# Nanobody substitutions against chloroplast translation initiation factor IF-1

The target is chloroplast translation initiation factor IF-1 from Chlorophyceae: MNQLKKSFSPTEGKKDQNNLINDPQKNKQKKQKKLVDMEGLVTHNLSNGKFRLKLENGVEVIGHLSGKIRQNRIKIVVGDKVTVELSPYDLTKGRITYRHR

The starting nanobody, numbered sequentially like the target, is: QVQLQESGGGLVQAGGSLRLSCAASGRTSSILFMGWFRQAPGKEREFVATVMRSVDFTVYADFVKGRFTLSRDNAKNMVYLQMNSLKPEDTAVYYCGALISLTRAVAPSSYSYWGQGTQVTVSS

The predicted pose of the binder on its target:
């Protein structure tokens, strides 16, 4: 177990994607990103910025709003399609970083 | 039920290369990640590299430092680990694992299915 923690650096770039509307760098493929972006459908509002999501691979996760989604006052409702950021170190929860129209 | 079979291990001199293969069979559509782990005598199984089945996302352990490349062929349910610049410290049994639930993709304890392993021995 301790060896796995040493093999994944938590200090590598963790830039949110698609939160900055006028930021073309969102498509930048930073090698330091250690997270996977997936698309999901909001199926339930769980309150306190948490939502149940059904991902494109058919599995369900709990997503919570990123700081940038909150800063931009983006409302998330049931039926929305969102981008969720997942960590291979904890796939049980994700961070909602973008709302698709 | 998923079955995994590794191949490609062997004896190689330091600085050399090996390519490991892992074939999955059975209910392969349930696989979320396929990955490689290794275990040296007296040590715990440690994460090497893993890749998602559904999207092109690969994670490597820090000690890999670009020496290993994990690739996949979803049509054949195969993953491959190209190991270059091998060091004596890489000597271990290498296991292929399949993750079928949303837990921790870098943790051996999260993987439900394992192959029997293939020995990699790197001489100095």
């Amino acid at each position: 177990m301790n060896q796995l923690k040493k093999s994944f650096s938590p200090t590598e770039g963790k830039k949110d994607q698609n939160n900055l509307i006028n930021d073309p760098q969102k498509n930048k493929q930073k090698k330091q990103k250690k997270l996977v972006d997936m698309e999901g459908l909001v199926t339930h509002n769980l309150s306190n910025g948490k939502f149940r999501l059904k991902l494109e691979n058919g599995v369900e996760v709990i997503g919570h709003l990123s700081g940038k989604i909150r800063q931009n006052r983006i409302k998330i409702v049931v039926g929305d399609k969102v981008t969720v950021e997942l960590s291979p170190y904890d796939l049980t929860k994700g961070r909602i970083t973008y709302r698709h129209r | 039920q998923v079955q995994l079979q590794e191949s490609g291990g062997g004896l190689v001199q330091a600085g050399g290369s090996l390519r490991l293969s892992c074939a999955a069979s059975g209910r392969t559509s349930s696989i979320l990640f396929m990955g490689w782990f290794r275990q040296a005598p007296g040590k715990e199984r440690e994460f090497v590299a893993t890749v998602m089945r559904s999207v092109d996302f690969t994670v490597y352990a820090d000690f890999v430092k670009g020496r290993f490349t994990l690739s996949r062929d979803n049509a054949k349910n195969m993953v491959y680990l190209q190991m270059n610049s091998l060091k004596p410290e890489d000597t271990a049994v290498y296991y292929c694992g399949a993750l079928i639930s949303l837990t921790r993709a870098v943790a051996p304890s999260s993987y439900s299915y394992w192959g029997q392993g293939t020995q990699v021995t790197v001489s100095s």

Every structure here, and every gain, loss or tie, is a computational estimate rather than a measurement.

## F to Y at position 57

Q: The starting nanobody is the first template, the best design so far. Its F57, in CDR2, rests on target K34, L35, V36 and P88. Would Y likely compromise its hold?

A: Yes, likely, so the template stays. Y57 keeps those neighbors and hydrogen-bonds to the target's K34 backbone, but the binder shifts, its L32 meeting target N57 and its V106 leaving P88. Accommodating the hydroxyl may cost more than the bond returns.

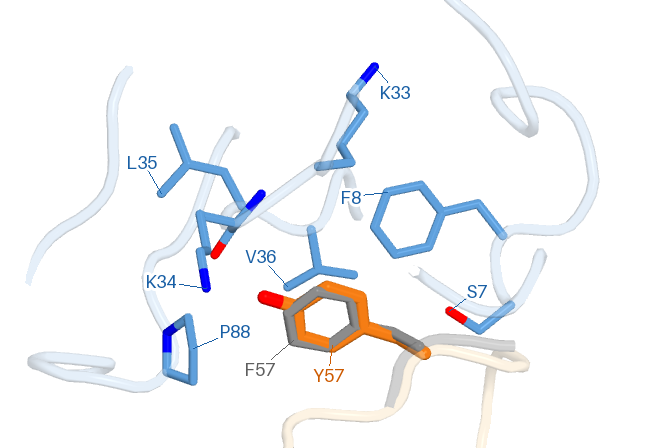
F to Y at position 57 near target K34, V36 and P88, with the old binder laid onto the new pose, the old side chain gray, the new orange and target residues blue. The close-ups each come from a single predicted structure, whose polar contacts are dashed; the text counts only contacts that most of the models share.

## L to V at position 99, R to F at position 104

Q: In CDR3, L99 grazes target L91, while R104 lies against target Y89 and hydrogen-bonds to its backbone. Gain, loss or no change from V99 with F104?

A: A large predicted loss, and neither is kept. No reliable binding arrangement emerges, and either substitution could be responsible.

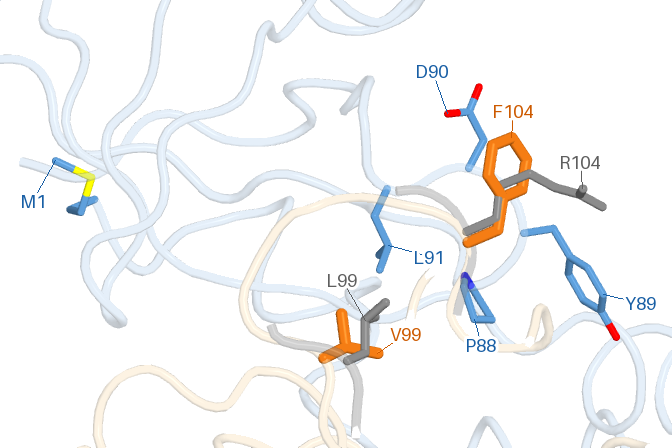
L to V at position 99 and R to F at position 104, with target Y89, D90 and L91.

## L to M at position 32, V to W at position 106

Q: L32 in CDR1 brushes target N57 and V59, and V106 in CDR3 sits on target P88 and Y89. Are M32 and W106 likely to strengthen binding?

A: No, they probably weaken it greatly, and both are dropped. The binder's placement becomes uncertain. W may be too bulky here, though its effect is not isolated.

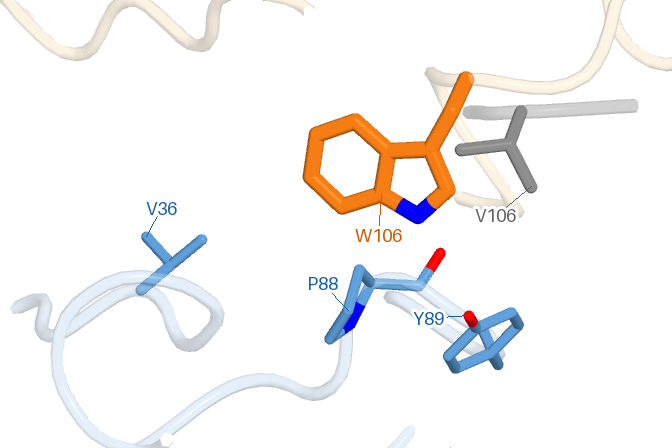
V to W at position 106, with target V36, P88 and Y89.

## F to S at position 57, P to K at position 108

Q: F57 covers target K34 to V36 and P88, whereas P108 in CDR3 makes no lasting contact. With S57 and K108, is binding stronger or weaker?

A: Much weaker, by prediction, so the template stands. No dependable complex appears. Tiny S cannot cover what the ring did, though losing the rigid P could also matter.

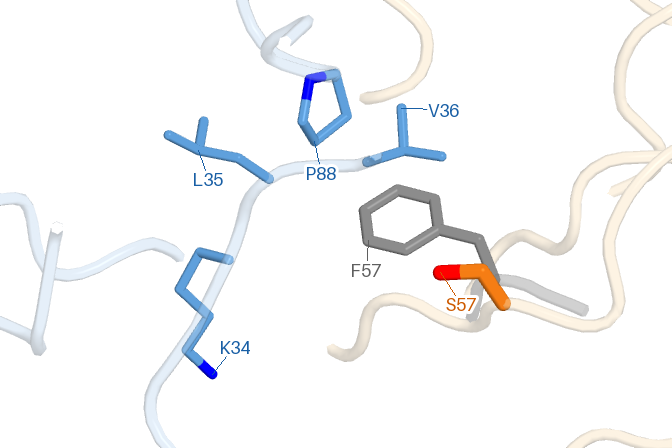
F to S at position 57 near target K34, L35, V36 and P88, with the variant laid onto the earlier pose.

## L to R at position 102

Q: L102 in CDR3 nestles against target V59 and L91. Would R be a step backward?

A: Yes, predicted binding worsens sharply, and L remains. The binder finds no convincing position, probably because a charge is costly to bury against these oily side chains.

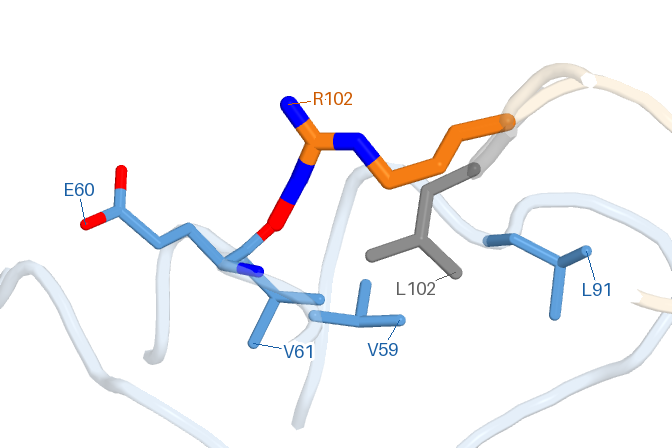
L to R at position 102, with target V59, V61 and L91.

## L to I at position 32

Q: L32 only skims target N57 and V59. Would I loosen the binder's grip?

A: Unlikely; it probably stays about the same, and the template is unchanged. I32 settles on target V59 and binder F57 reaches K33, but binder V106 leaves P88. These small changes may cancel.

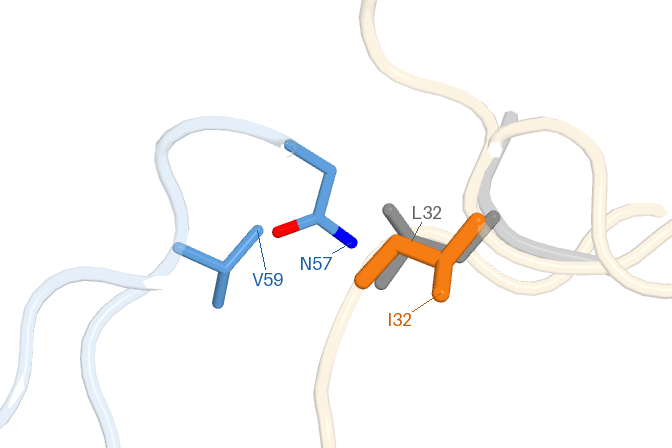
L to I at position 32, with target N57 and V59.

## L to Q at position 99

Q: L99 has only a glancing contact with target L91. Gain, loss or no change from Q?

A: A large computed loss, so L stays. The complex is no longer modelled with confidence, which so faint a contact does not explain. Perhaps L99 supports the shape of CDR3.

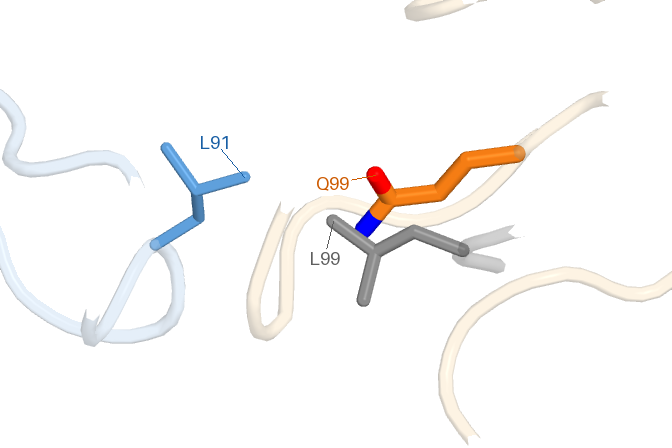
L to Q at position 99, with target L91.

## R to Y at position 104

Q: R104 leans on target Y89 and hydrogen-bonds to its backbone. Is Y likely to strengthen binding?

A: Yes, likely by a wide margin, and this design becomes the template. Y104 gives up Y89 to lie against target D90 and T92. A flat, stiff ring may suit this loop better than a flexible charged chain, even without the hydrogen bond.

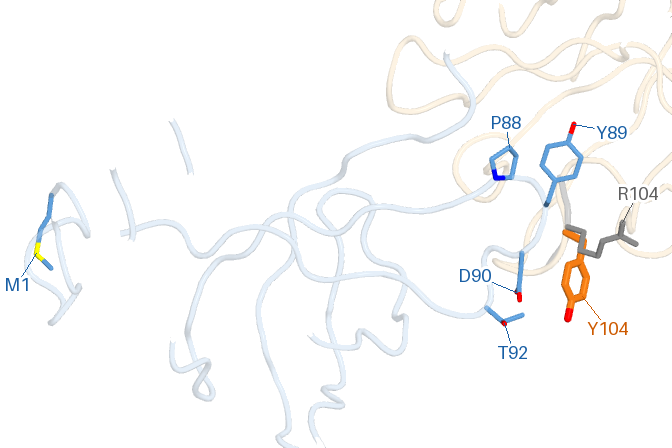
R to Y at position 104, with target Y89, D90 and T92.

## F to L at position 33, Y to R at position 104

Q: F33 in CDR1 presses on target L91, and Y104 on target D90 and T92. With L33 and R104, is binding stronger or weaker?

A: Far weaker in the prediction, and neither is adopted. No trustworthy arrangement is found. Restoring R104 presumably undoes the earlier gain, but the starting nanobody had a defined interface with R104, so the F33 ring probably matters too.

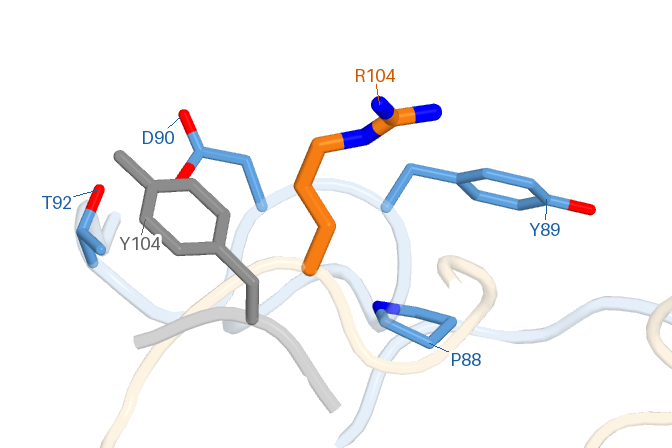
Y to R at position 104, with target Y89, D90 and T92.

## S to R at position 101, L to F at position 102

Q: In CDR3, S101 has no steady partner, while L102 now touches target V59, V61 and L91. Would R101 with F102 set the binder back?

A: No, it is a predicted step forward, and both enter the template. R101 also lacks a steady partner. F102 keeps target V59 and L91 and trades V61 for M38 and L55, while binder Y104 leaves T92. Fuller coverage of this hydrophobic patch is a plausible cause, though R101 may contribute.

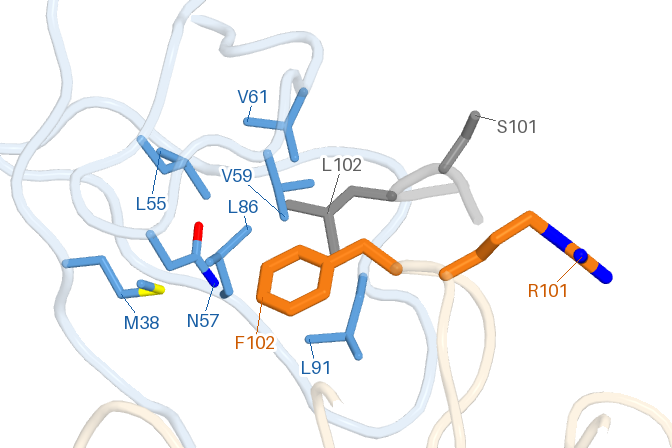
S to R at position 101 and L to F at position 102, with target M38, L55, V59 and L91.

## L to F at position 32, F to Y at position 102

Q: L32 rests on target V59, and F102 on target M38, L55, V59 and L91. Would F32 with Y102 compromise the hold?

A: Yes, probably, so the template stays. F32 still meets target V59, and binder M52 picks up V36. Y102 keeps the patch, adds target L86 and hydrogen-bonds to N57. Its hydroxyl may be awkward in such oily surroundings, but the contacts show no clear cause.

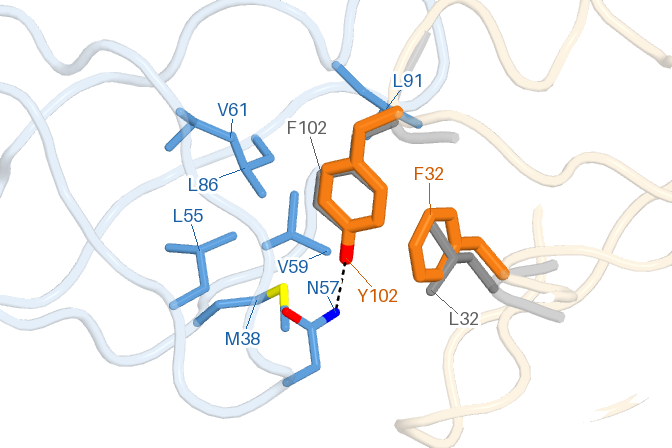
L to F at position 32 and F to Y at position 102, with target L55, N57, V59 and L86.

## V to H at position 59, F to M at position 102

Q: The binder's own V59, in CDR2, touches target P88, while F102 covers the hydrophobic patch. Gain, loss or no change from H59 with M102?

A: Essentially no predicted change, and neither is carried forward. H59 keeps target P88 and adds packing and a hydrogen bond with Y89. M102 retains only target V59 and L91, so one substitution may offset the other.

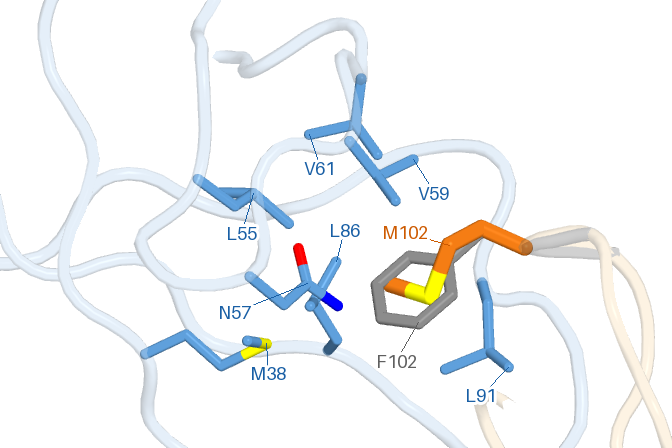
F to M at position 102 near target M38, L55, V59 and L91, with the old binder laid onto the new pose.

## D to E at position 56, F to I at position 102

Q: D56 in CDR2 has no stable contact, and F102 spans target M38, L55, V59 and L91. Are E56 and I102 likely to strengthen binding?

A: No, they probably weaken it, and both are set aside. Binder E56 finds no stable contact either. I102 loses target M38 and L55 for V61, and the binder moves, bringing its M52 onto V36. The shorter, branched side chain may underfill the patch.

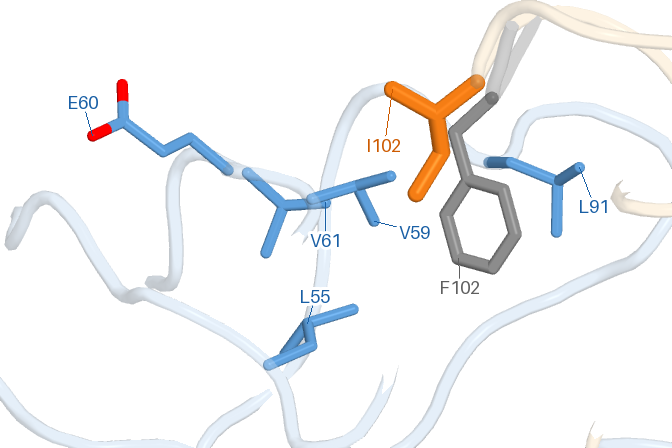
F to I at position 102 near target L55, V59, V61 and L91, with the old binder laid onto the new pose.

## L to F at position 32, V to K at position 55

Q: L32 sits on target V59, while V55 in CDR2 hardly reaches target V36 and E56. With F32 and K55, is binding stronger or weaker?

A: Stronger, as modelled, making this the template. F32 contacts target N57 and V59. K55 lies along target V36, hydrogen-bonds to the D37 backbone and forms a salt bridge with E56. Its long stem and positive tip seem well matched to this spot, though the credit cannot be divided.

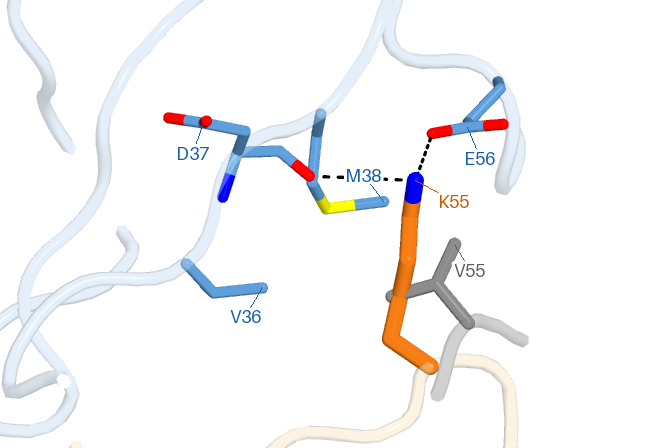
V to K at position 55, with target V36, D37 and E56.

## F to I at position 102

Q: F102 now contacts target M38, L55, V59, L86 and L91. Would I alone be a step backward?

A: Yes, a large one in predicted binding, so F stays. I102 reaches only target V59, V61 and L91. The binder shifts: its F32 moves from target V59 to L91, and M52 replaces K55 against V36. This isolated substitution suggests that hydrophobicity is not enough without reach and shape.

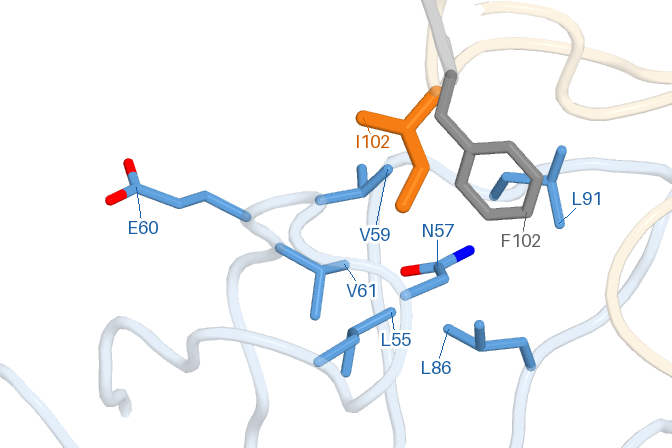
F to I at position 102, with target L55, V59, L86 and L91.

## F to R at position 102, Y to W at position 104

Q: F102 fills the hydrophobic patch, and Y104 lies against target D90. Would R102 with W104 compromise the hold?

A: Yes, likely severely, and neither is retained. No credible placement results. This echoes the earlier R102 design, so W104 cannot be judged separately.

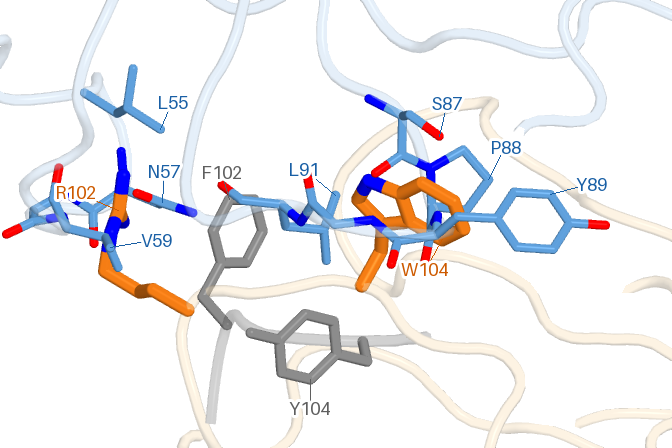
F to R at position 102 and Y to W at position 104 near target L55, V59, D90 and L91, with the variant laid onto the earlier pose.

## F to S at position 57, T to I at position 103

Q: F57 stretches across target K33 to V36 and P88. T103 in CDR3 touches target T92 and shares a backbone hydrogen bond with L91. Gain, loss or no change from S57 with I103?

A: A large predicted loss, leaving the template intact. I103 preserves both interactions, but S57 merely grazes target V36, where binder M52 takes over from K55. The missing ring is the likelier cause, though it is not isolated.

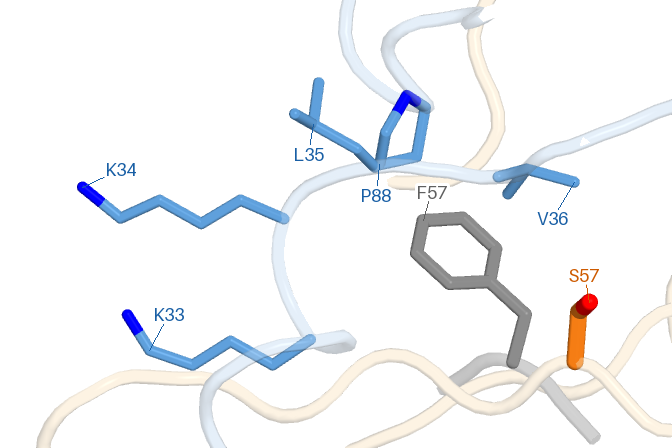
F to S at position 57, with target K33, K34, L35, V36 and P88.

## The final design and what this target favors

The best design carries F32, K55, R101, F102 and Y104. It has a confidently modelled interface and is predicted to bind far better than the start: QVQLQESGGGLVQAGGSLRLSCAASGRTSSIFFMGWFRQAPGKEREFVATVMRSKDFTVYADFVKGRFTLSRDNAKNMVYLQMNSLKPEDTAVYYCGALIRFTYAVAPSSYSYWGQGTQVTVSS

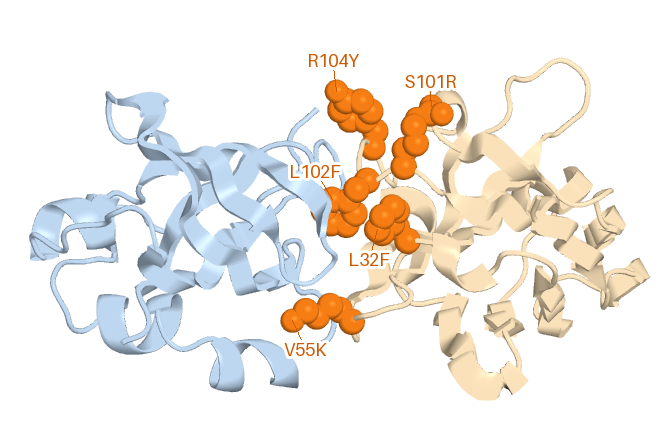
The whole final complex, with the target pale blue, the binder pale orange and side chains that differ from the start as orange spheres.

The predictions favor aromatic rings at key binder positions: F102 in the patch of target M38, L55, V59, L86 and L91, F57 across K33 to V36 and P88, Y104 against D90, and probably F33 on L91. Binder T103 and A105 anchor CDR3 through backbone hydrogen bonds to target L91 and P88, while V59 and V106 add small hydrophobic contacts with P88 and Y89. A long, positive K55 facing target E56 is favored together with F32 beside target N57 and V59.

They argue against R or I at binder position 102, Y or probably S at 57, and polar Q at 99, despite that position's slight contact. An added hydrogen bond does not guarantee a predicted gain, and close hydrophobic fit appears to matter more.